The target is subunit E of a bacterial NAD(P)H-dependent oxidoreductase. The site is mostly helical, taking in a stretch near the N-terminus and a later one rich in aromatic residues.

Target sequence: MSKQFSKEKMDEYEEILTHFPNKKAALLPTLRLVEEEFGYVDTEGCKLVADLLGLSPAYVYGVLTFYTHYNREWHGR

The starting antibody Fv, our first template: VH: QVQLVESGPEMRKPGESLKISCKTSGYSDVVIPIAWVRQLPGKGLQWMGIILLGEGLKRYHPSVQGHVTMSTDSSLTTAYLQWSSLKASDTGIYYCAREGVSEYGPFYLDSWGQGTLVTVSS VL: DIQLTQSPDSLAVSLGERATINCKSSQSLFHKKYGRNFLAWYQHKSGQPPKLLFFWGSNRYSGVSDRFSGSGSGTDFTLTIDNLQAEDVALYYCQHNYNSLVNFGQGTKLEIK

Predicted structure:
């Protein structure tokens, strides 16, 4: 089944949203919260972010894949 | 099918600036990674870098970093490649190409623009 | 930096015969996380943009003739063109996307003998 944020991370997510003009703009910060909560970002984490932000999973996967491959700030295991 | 339409041929002198474009169609809800690939006279294909139109993230090949700038417009449907100061050695054909993206990783350039000829001579 | 070396630099093959082009990588292109070889082949005809032939080493792109085949893994990859036709005259490139610094091979020119 899909992953869910703890209450603490959900509170952090809602705080992050207050700093962006819309949900789509919070995509990278929200993906970072998934990495913090679960230690990595996988397909289930991408689905969580897509659901939270109202984006397609394909869009989220595309951004994550690009970022991971070309910008080495995220580390999956 | 993805369509990529590049701007027309350009002639410039060394030291002049130039901005060329690659317009994409049909992608408002999908990320579009656009690579720039050039072919200099007598040389093979050279990957210059890639930009993600949806987010503006980018990566340059070290051989061109600092010499060119990749960017997008406010509508995030057009990729740009620009020089602040052209060199004669920049003469060549410049292609934009879309990289397919999936959860299985980035892998191939499946759609290509028609190429922009850039001629830099005194 | 991952380097791709193609061989030969050029070749001439008679119509109806087999052309073989090799691509060697300075390190393995097999990505453990994805289970794929991050190597692609392109055909570049004069006056046209490059055209994708194969991805992941051996996966044929849509519309590519079954006379073409891609094979190999790790560091050694081969593009084979059977029953060579006049329209196959082109430059052929391998390309890796294994890491953030993408490179093409130097290219192989294929001509009719």

Binder residues are marked HC (heavy chain) or LC (light chain) and numbered sequentially along each chain; unmarked residues are the target's. Every structure and binding effect here is calculated, not measured.

The first mutant pairs HC R59K with LC F38W. The arginine packs on Y70 and hydrogen-bonds to its backbone, while the phenylalanine in CDR-L1 grazes H69. Predicted affinity falls. The lysine keeps the packing without the bond, the tryptophan finds no stable partner, and the pose shifts, taking HC V31 off Y59 and G62. Either mutation could be responsible.

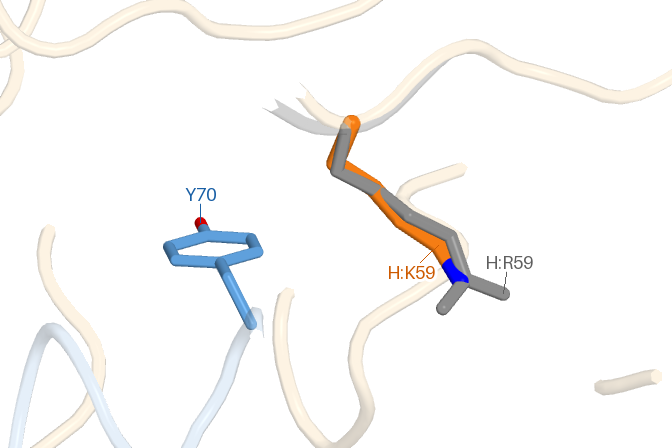
HC R59K by Y70, with the old binder superposed on the new pose; old side chains are gray, new ones orange and target residues blue. The close-ups each come from a single predicted structure, whose polar contacts are dashed; the discussion ignores those that don't recur across predictions.

Next come HC D29G, I51Y and E99S. The first two positions only brush the target, but HC E99 in CDR-H3 packs against Y70 and hydrogen-bonds to it. The combination is predicted to impair binding severely, and no reliable pose emerges. Serine may be too short to reach Y70, though a tyrosine could equally disturb CDR-H2.

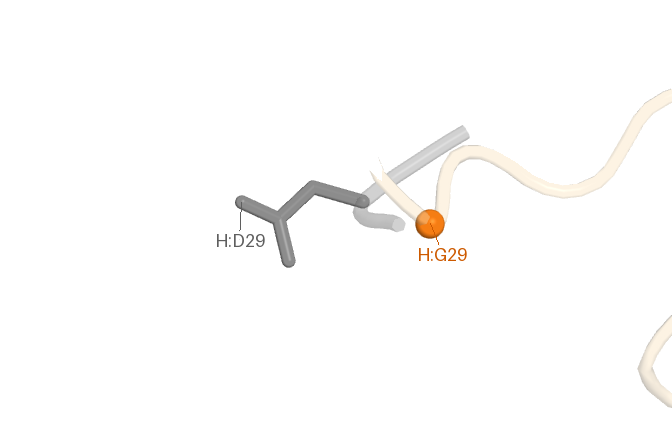
HC D29G, superposed on the template's pose, with no target residue near enough to draw.

HC P33A replaces a CDR-H1 proline resting on F66 and is predicted to be tolerated, without gain. Alanine still touches F66, and HC V101 joins it, so the proline ring seems dispensable. The template stays.

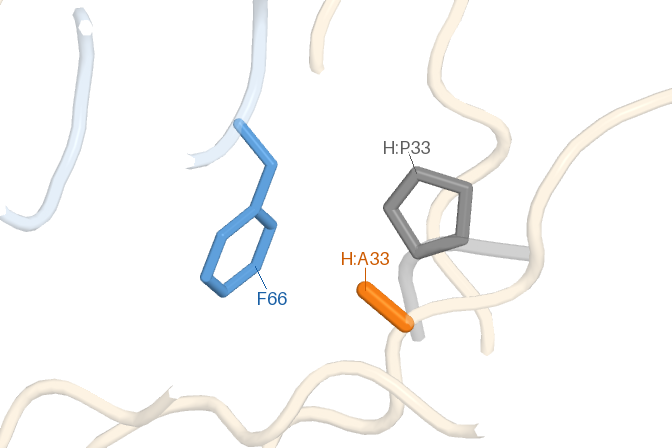
HC P33A beside F66.

HC K58A and G105A alter residues that skim the target, the lysine at F66 and N71, the glycine at T65. Predicted affinity hardly moves, and neither is kept. HC A58 bonds to N71 through its backbone, perhaps offsetting the lost bond from HC R59 to Y70, while HC A105 makes no lasting contact.

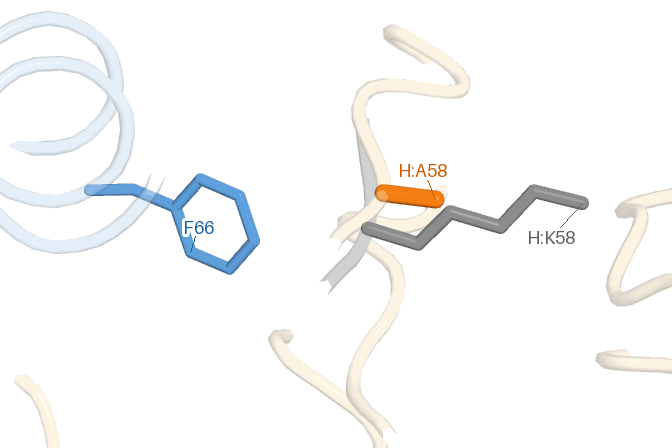
HC K58A near F66.

HC L57F enlarges a CDR-H2 leucine lying against L28, F66 and Y67. This is expected to reduce affinity. The ring keeps Y67 but trades L28 and F66 for Y70 and N71, and the pose moves, separating HC L52 from V63. A rigid ring probably fits this hydrophobic patch less well than leucine.

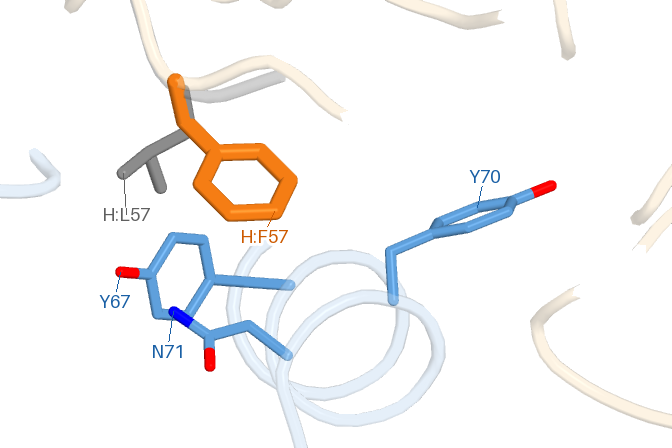
HC L57F with Y67, Y70 and N71, the old binder superposed on the new pose.

Another mutant combines HC G54D and E55Y with LC N99T. The glycine grazes Y59, the glutamate hydrogen-bonds to Y59 and packs on V63, and the asparagine's backbone bonds to H69. Predicted affinity rises, and all three enter the template. HC D54 takes over the bond to Y59, while HC Y55 bonds to the K24 backbone and packs on A25, L27, L28, Y59 and V63. LC T99 keeps the H69 bond. Covering more nonpolar surface plausibly helps, although no mutation is isolated.

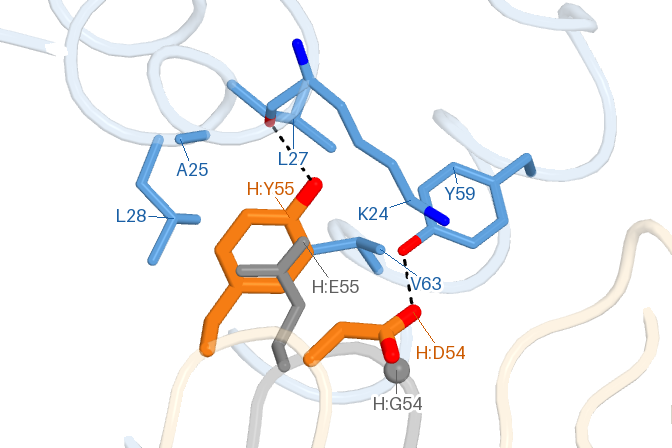
HC E55Y and G54D among K24, A25, L27, L28, Y59 and V63.

In CDR-L3, LC S100W and V102L change a serine packed on Y70 and a valine just reaching it. The pair is predicted to be highly damaging, leaving no trustworthy pose. With HC W47, I50 and E99 also around Y70, there may be no room for larger side chains.

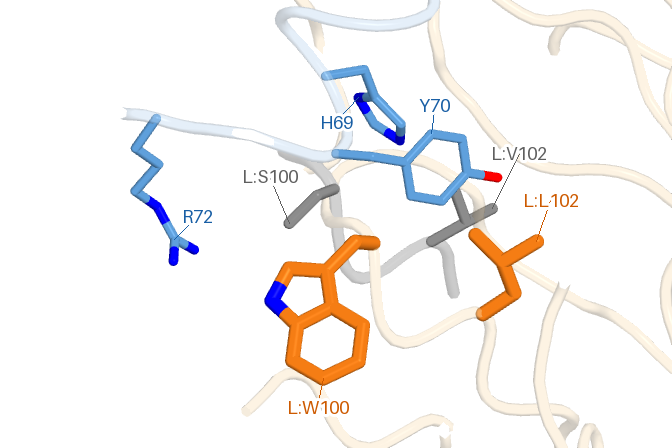
LC S100W and V102L near H69, Y70 and R72.

HC D54M alone replaces the aspartate bonded to Y59. Predicted affinity falls sharply. Methionine packs on P21 and A25 instead, the pose shifts, and HC Y55 loses its bond to K24. A long hydrophobic side chain apparently draws the loop out of place, where a short polar one helps locate it.

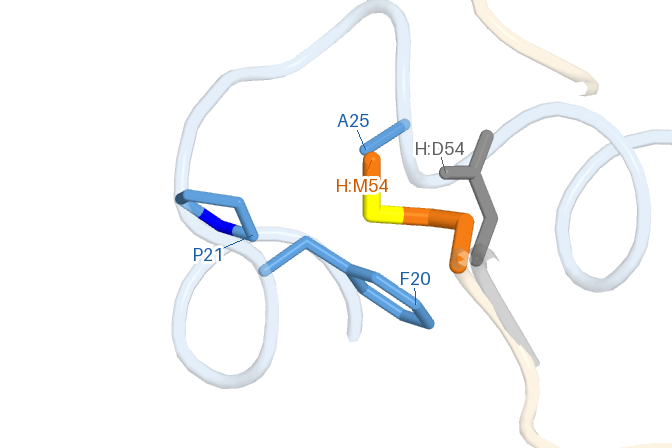
HC D54M with F20, P21 and A25, the old binder superposed on the new pose.

HC V31P changes the CDR-H1 valine sitting on Y59, G62 and V63. It is expected to enhance affinity and joins the template. Proline keeps those partners, and HC V30 gains A58 while HC V101 leaves T65. With so similar a footprint, the benefit may come from stiffening the loop in a suitable shape.

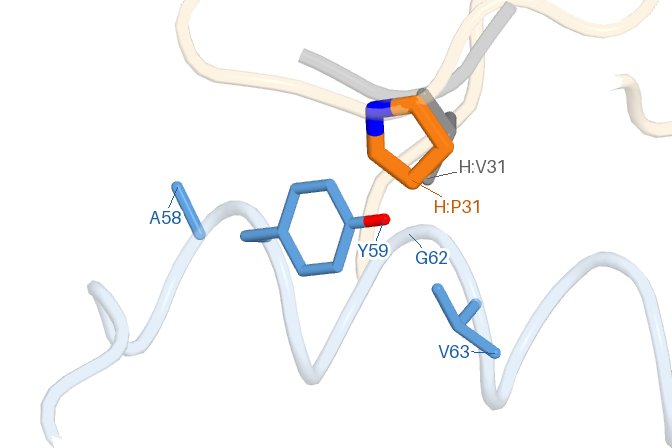
HC V31P against A58, Y59, G62 and V63.

HC P31W, I50V and P106W then alter that proline, an isoleucine on F66 and Y70, and a CDR-H3 proline on H69. Together they are predicted to impair binding greatly. HC W31 loses V63, HC W106 has no steady contact, and HC V50 keeps both partners. Neighbours also let go of A58, Y61 and G62, suggesting that the tryptophans are too bulky.

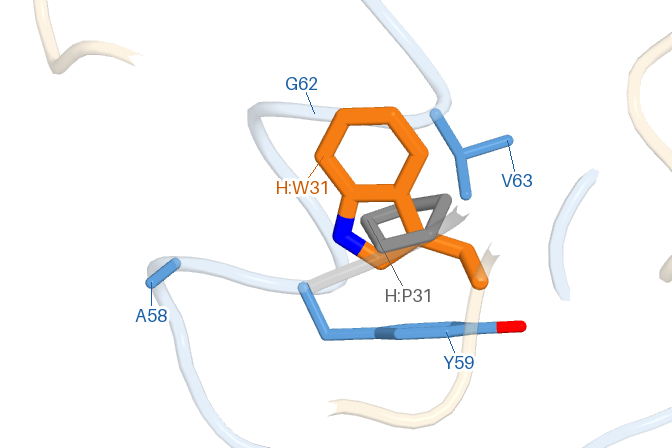
HC P31W with A58, Y59, G62 and V63.

HC I50V by itself trims the same isoleucine on F66 and Y70. Predicted affinity is essentially unchanged, and the template stands. Valine reaches both rings, which points to one or both tryptophans as the previous mutant's problem.

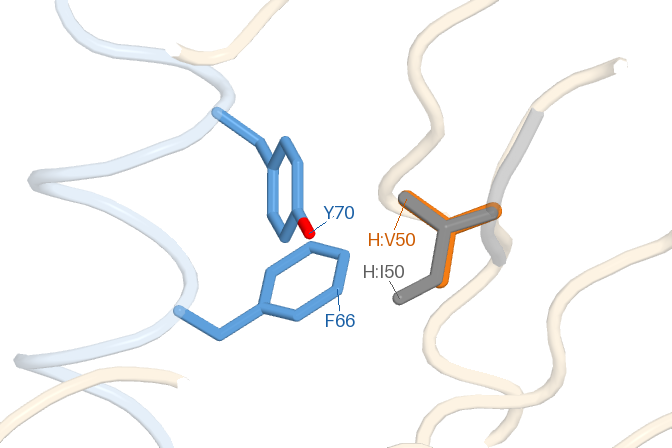
HC I50V with F66 and Y70.

HC L57T and LC N97R replace the leucine on L28, F66 and Y67 and an asparagine whose backbone bonds to H69. This mutant is expected to reduce affinity substantially. Threonine adds a hydrogen bond to Y67 and arginine one to Y70, but L28 is lost, as is HC L52's packing on V63. The new polar contacts seem a poor exchange for hydrophobic ones, though the blame cannot be divided.

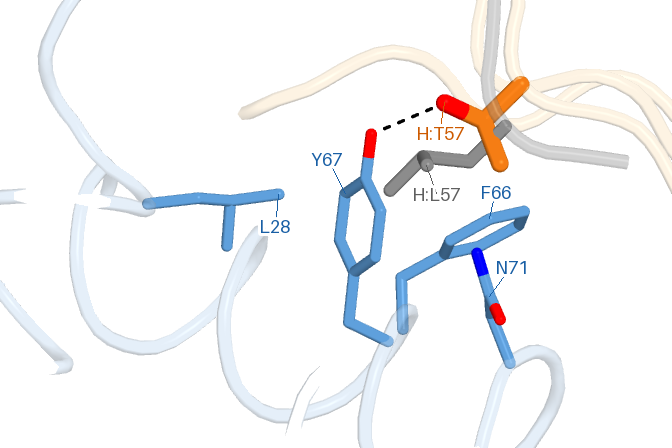
HC L57T with L28, F66, Y67 and N71.

HC P31V restores valine over Y59, G62 and V63, while HC Y55Q replaces the tyrosine that bonds to K24 and covers A25, L27, Y59 and V63. The pair is predicted to be damaging. Glutamine keeps the K24 bond and adds one to Y59 but packs less widely, and HC V30 leaves A58. Undoing the proline could explain the result on its own.

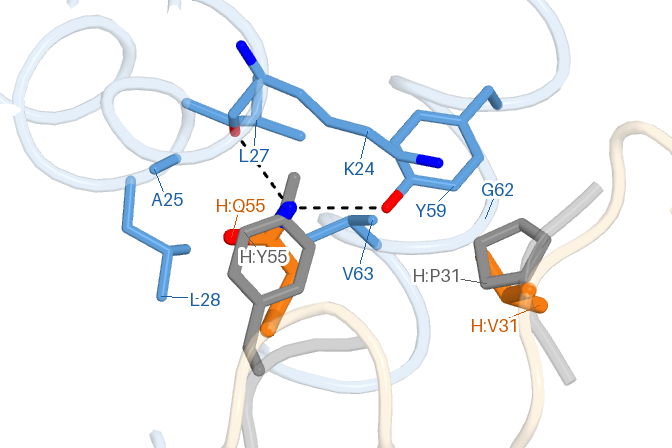
HC Y55Q and P31V with K24, A25, L27, L28, Y59, G62 and V63.

HC V30G, Y55F and K58I change the valine on A58, that same tyrosine, and a lysine whose backbone now bonds to N71. The set is predicted to be tolerated but is not adopted. Glycine gives up A58, isoleucine keeps the N71 bond, and phenylalanine packs on L27, L28 and V63 without bonding to K24. The ring may matter more than its hydroxyl, unless the mutations offset one another.

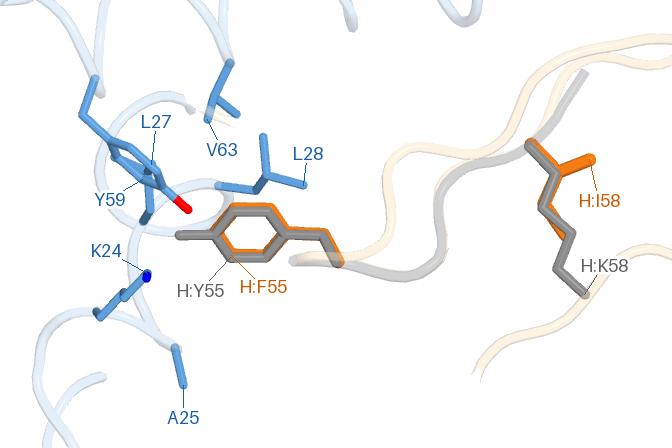
HC Y55F and K58I with K24, A25, L27, L28, Y59 and V63.

HC G105F puts a ring on the CDR-H3 glycine that skims T65. Predicted affinity holds level, and the glycine stays. The ring finds no steady partner; HC F107 picks up T65 and H69 as HC V101 and P106 lose contacts, apparently an even trade.

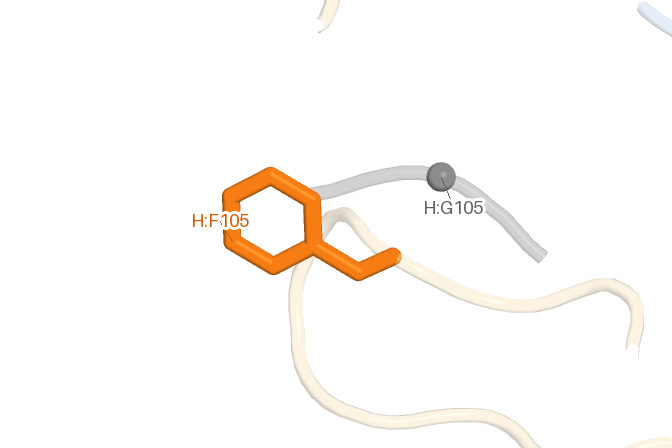
HC G105F, the old binder superposed on the new pose, with no target residue near enough to draw.

HC P33N and K58I replace the proline on F66 and the lysine bonded through its backbone to N71. The pair is predicted to improve binding, and both are kept. Each new residue retains its predecessor's contact, so the contacts do not explain the gain, and neither mutation is tested alone.

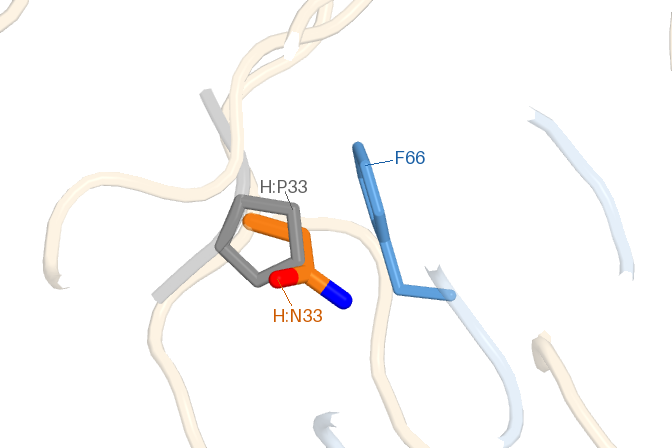
HC P33N beside F66.

This mutant is the best overall, with a confidently modelled interface and predicted affinity far above the start. It carries HC V31P, P33N, G54D, E55Y and K58I, plus LC N99T.

Its sequence: VH: QVQLVESGPEMRKPGESLKISCKTSGYSDVPINIAWVRQLPGKGLQWMGIILLDYGLIRYHPSVQGHVTMSTDSSLTTAYLQWSSLKASDTGIYYCAREGVSEYGPFYLDSWGQGTLVTVSS VL: DIQLTQSPDSLAVSLGERATINCKSSQSLFHKKYGRNFLAWYQHKSGQPPKLLFFWGSNRYSGVSDRFSGSGSGTDFTLTIDNLQAEDVALYYCQHNYTSLVNFGQGTKLEIK

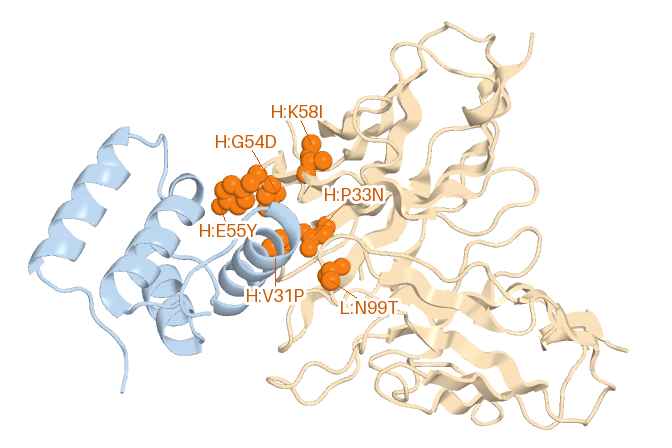
The final complex, target pale blue and binder pale orange, with side chains that differ from the start as orange spheres.

For this target, the predictions favor close packing by modest side chains along the helical face: proline at HC 31 over Y59, G62 and V63, leucine at HC 57 on L28, F66 and Y67, and isoleucine or valine at HC 50 on F66 and Y70. An aromatic ring suits HC 55, toward L27 and V63, beside an aspartate at HC 54 that bonds to Y59 and, in the final model, forms a salt bridge with K24. HC N33 and I58 are favored as a pair.

Around Y70, the models support keeping HC W47, R59 and E99 and a small LC S100, with CDR-L3 backbone bonds holding H69 and CDR-H3 engaging Y61. They argue against methionine at HC 54 and phenylalanine at HC 57 and, less certainly because other mutations came along, against tryptophan at HC 31, HC 106 or LC 100.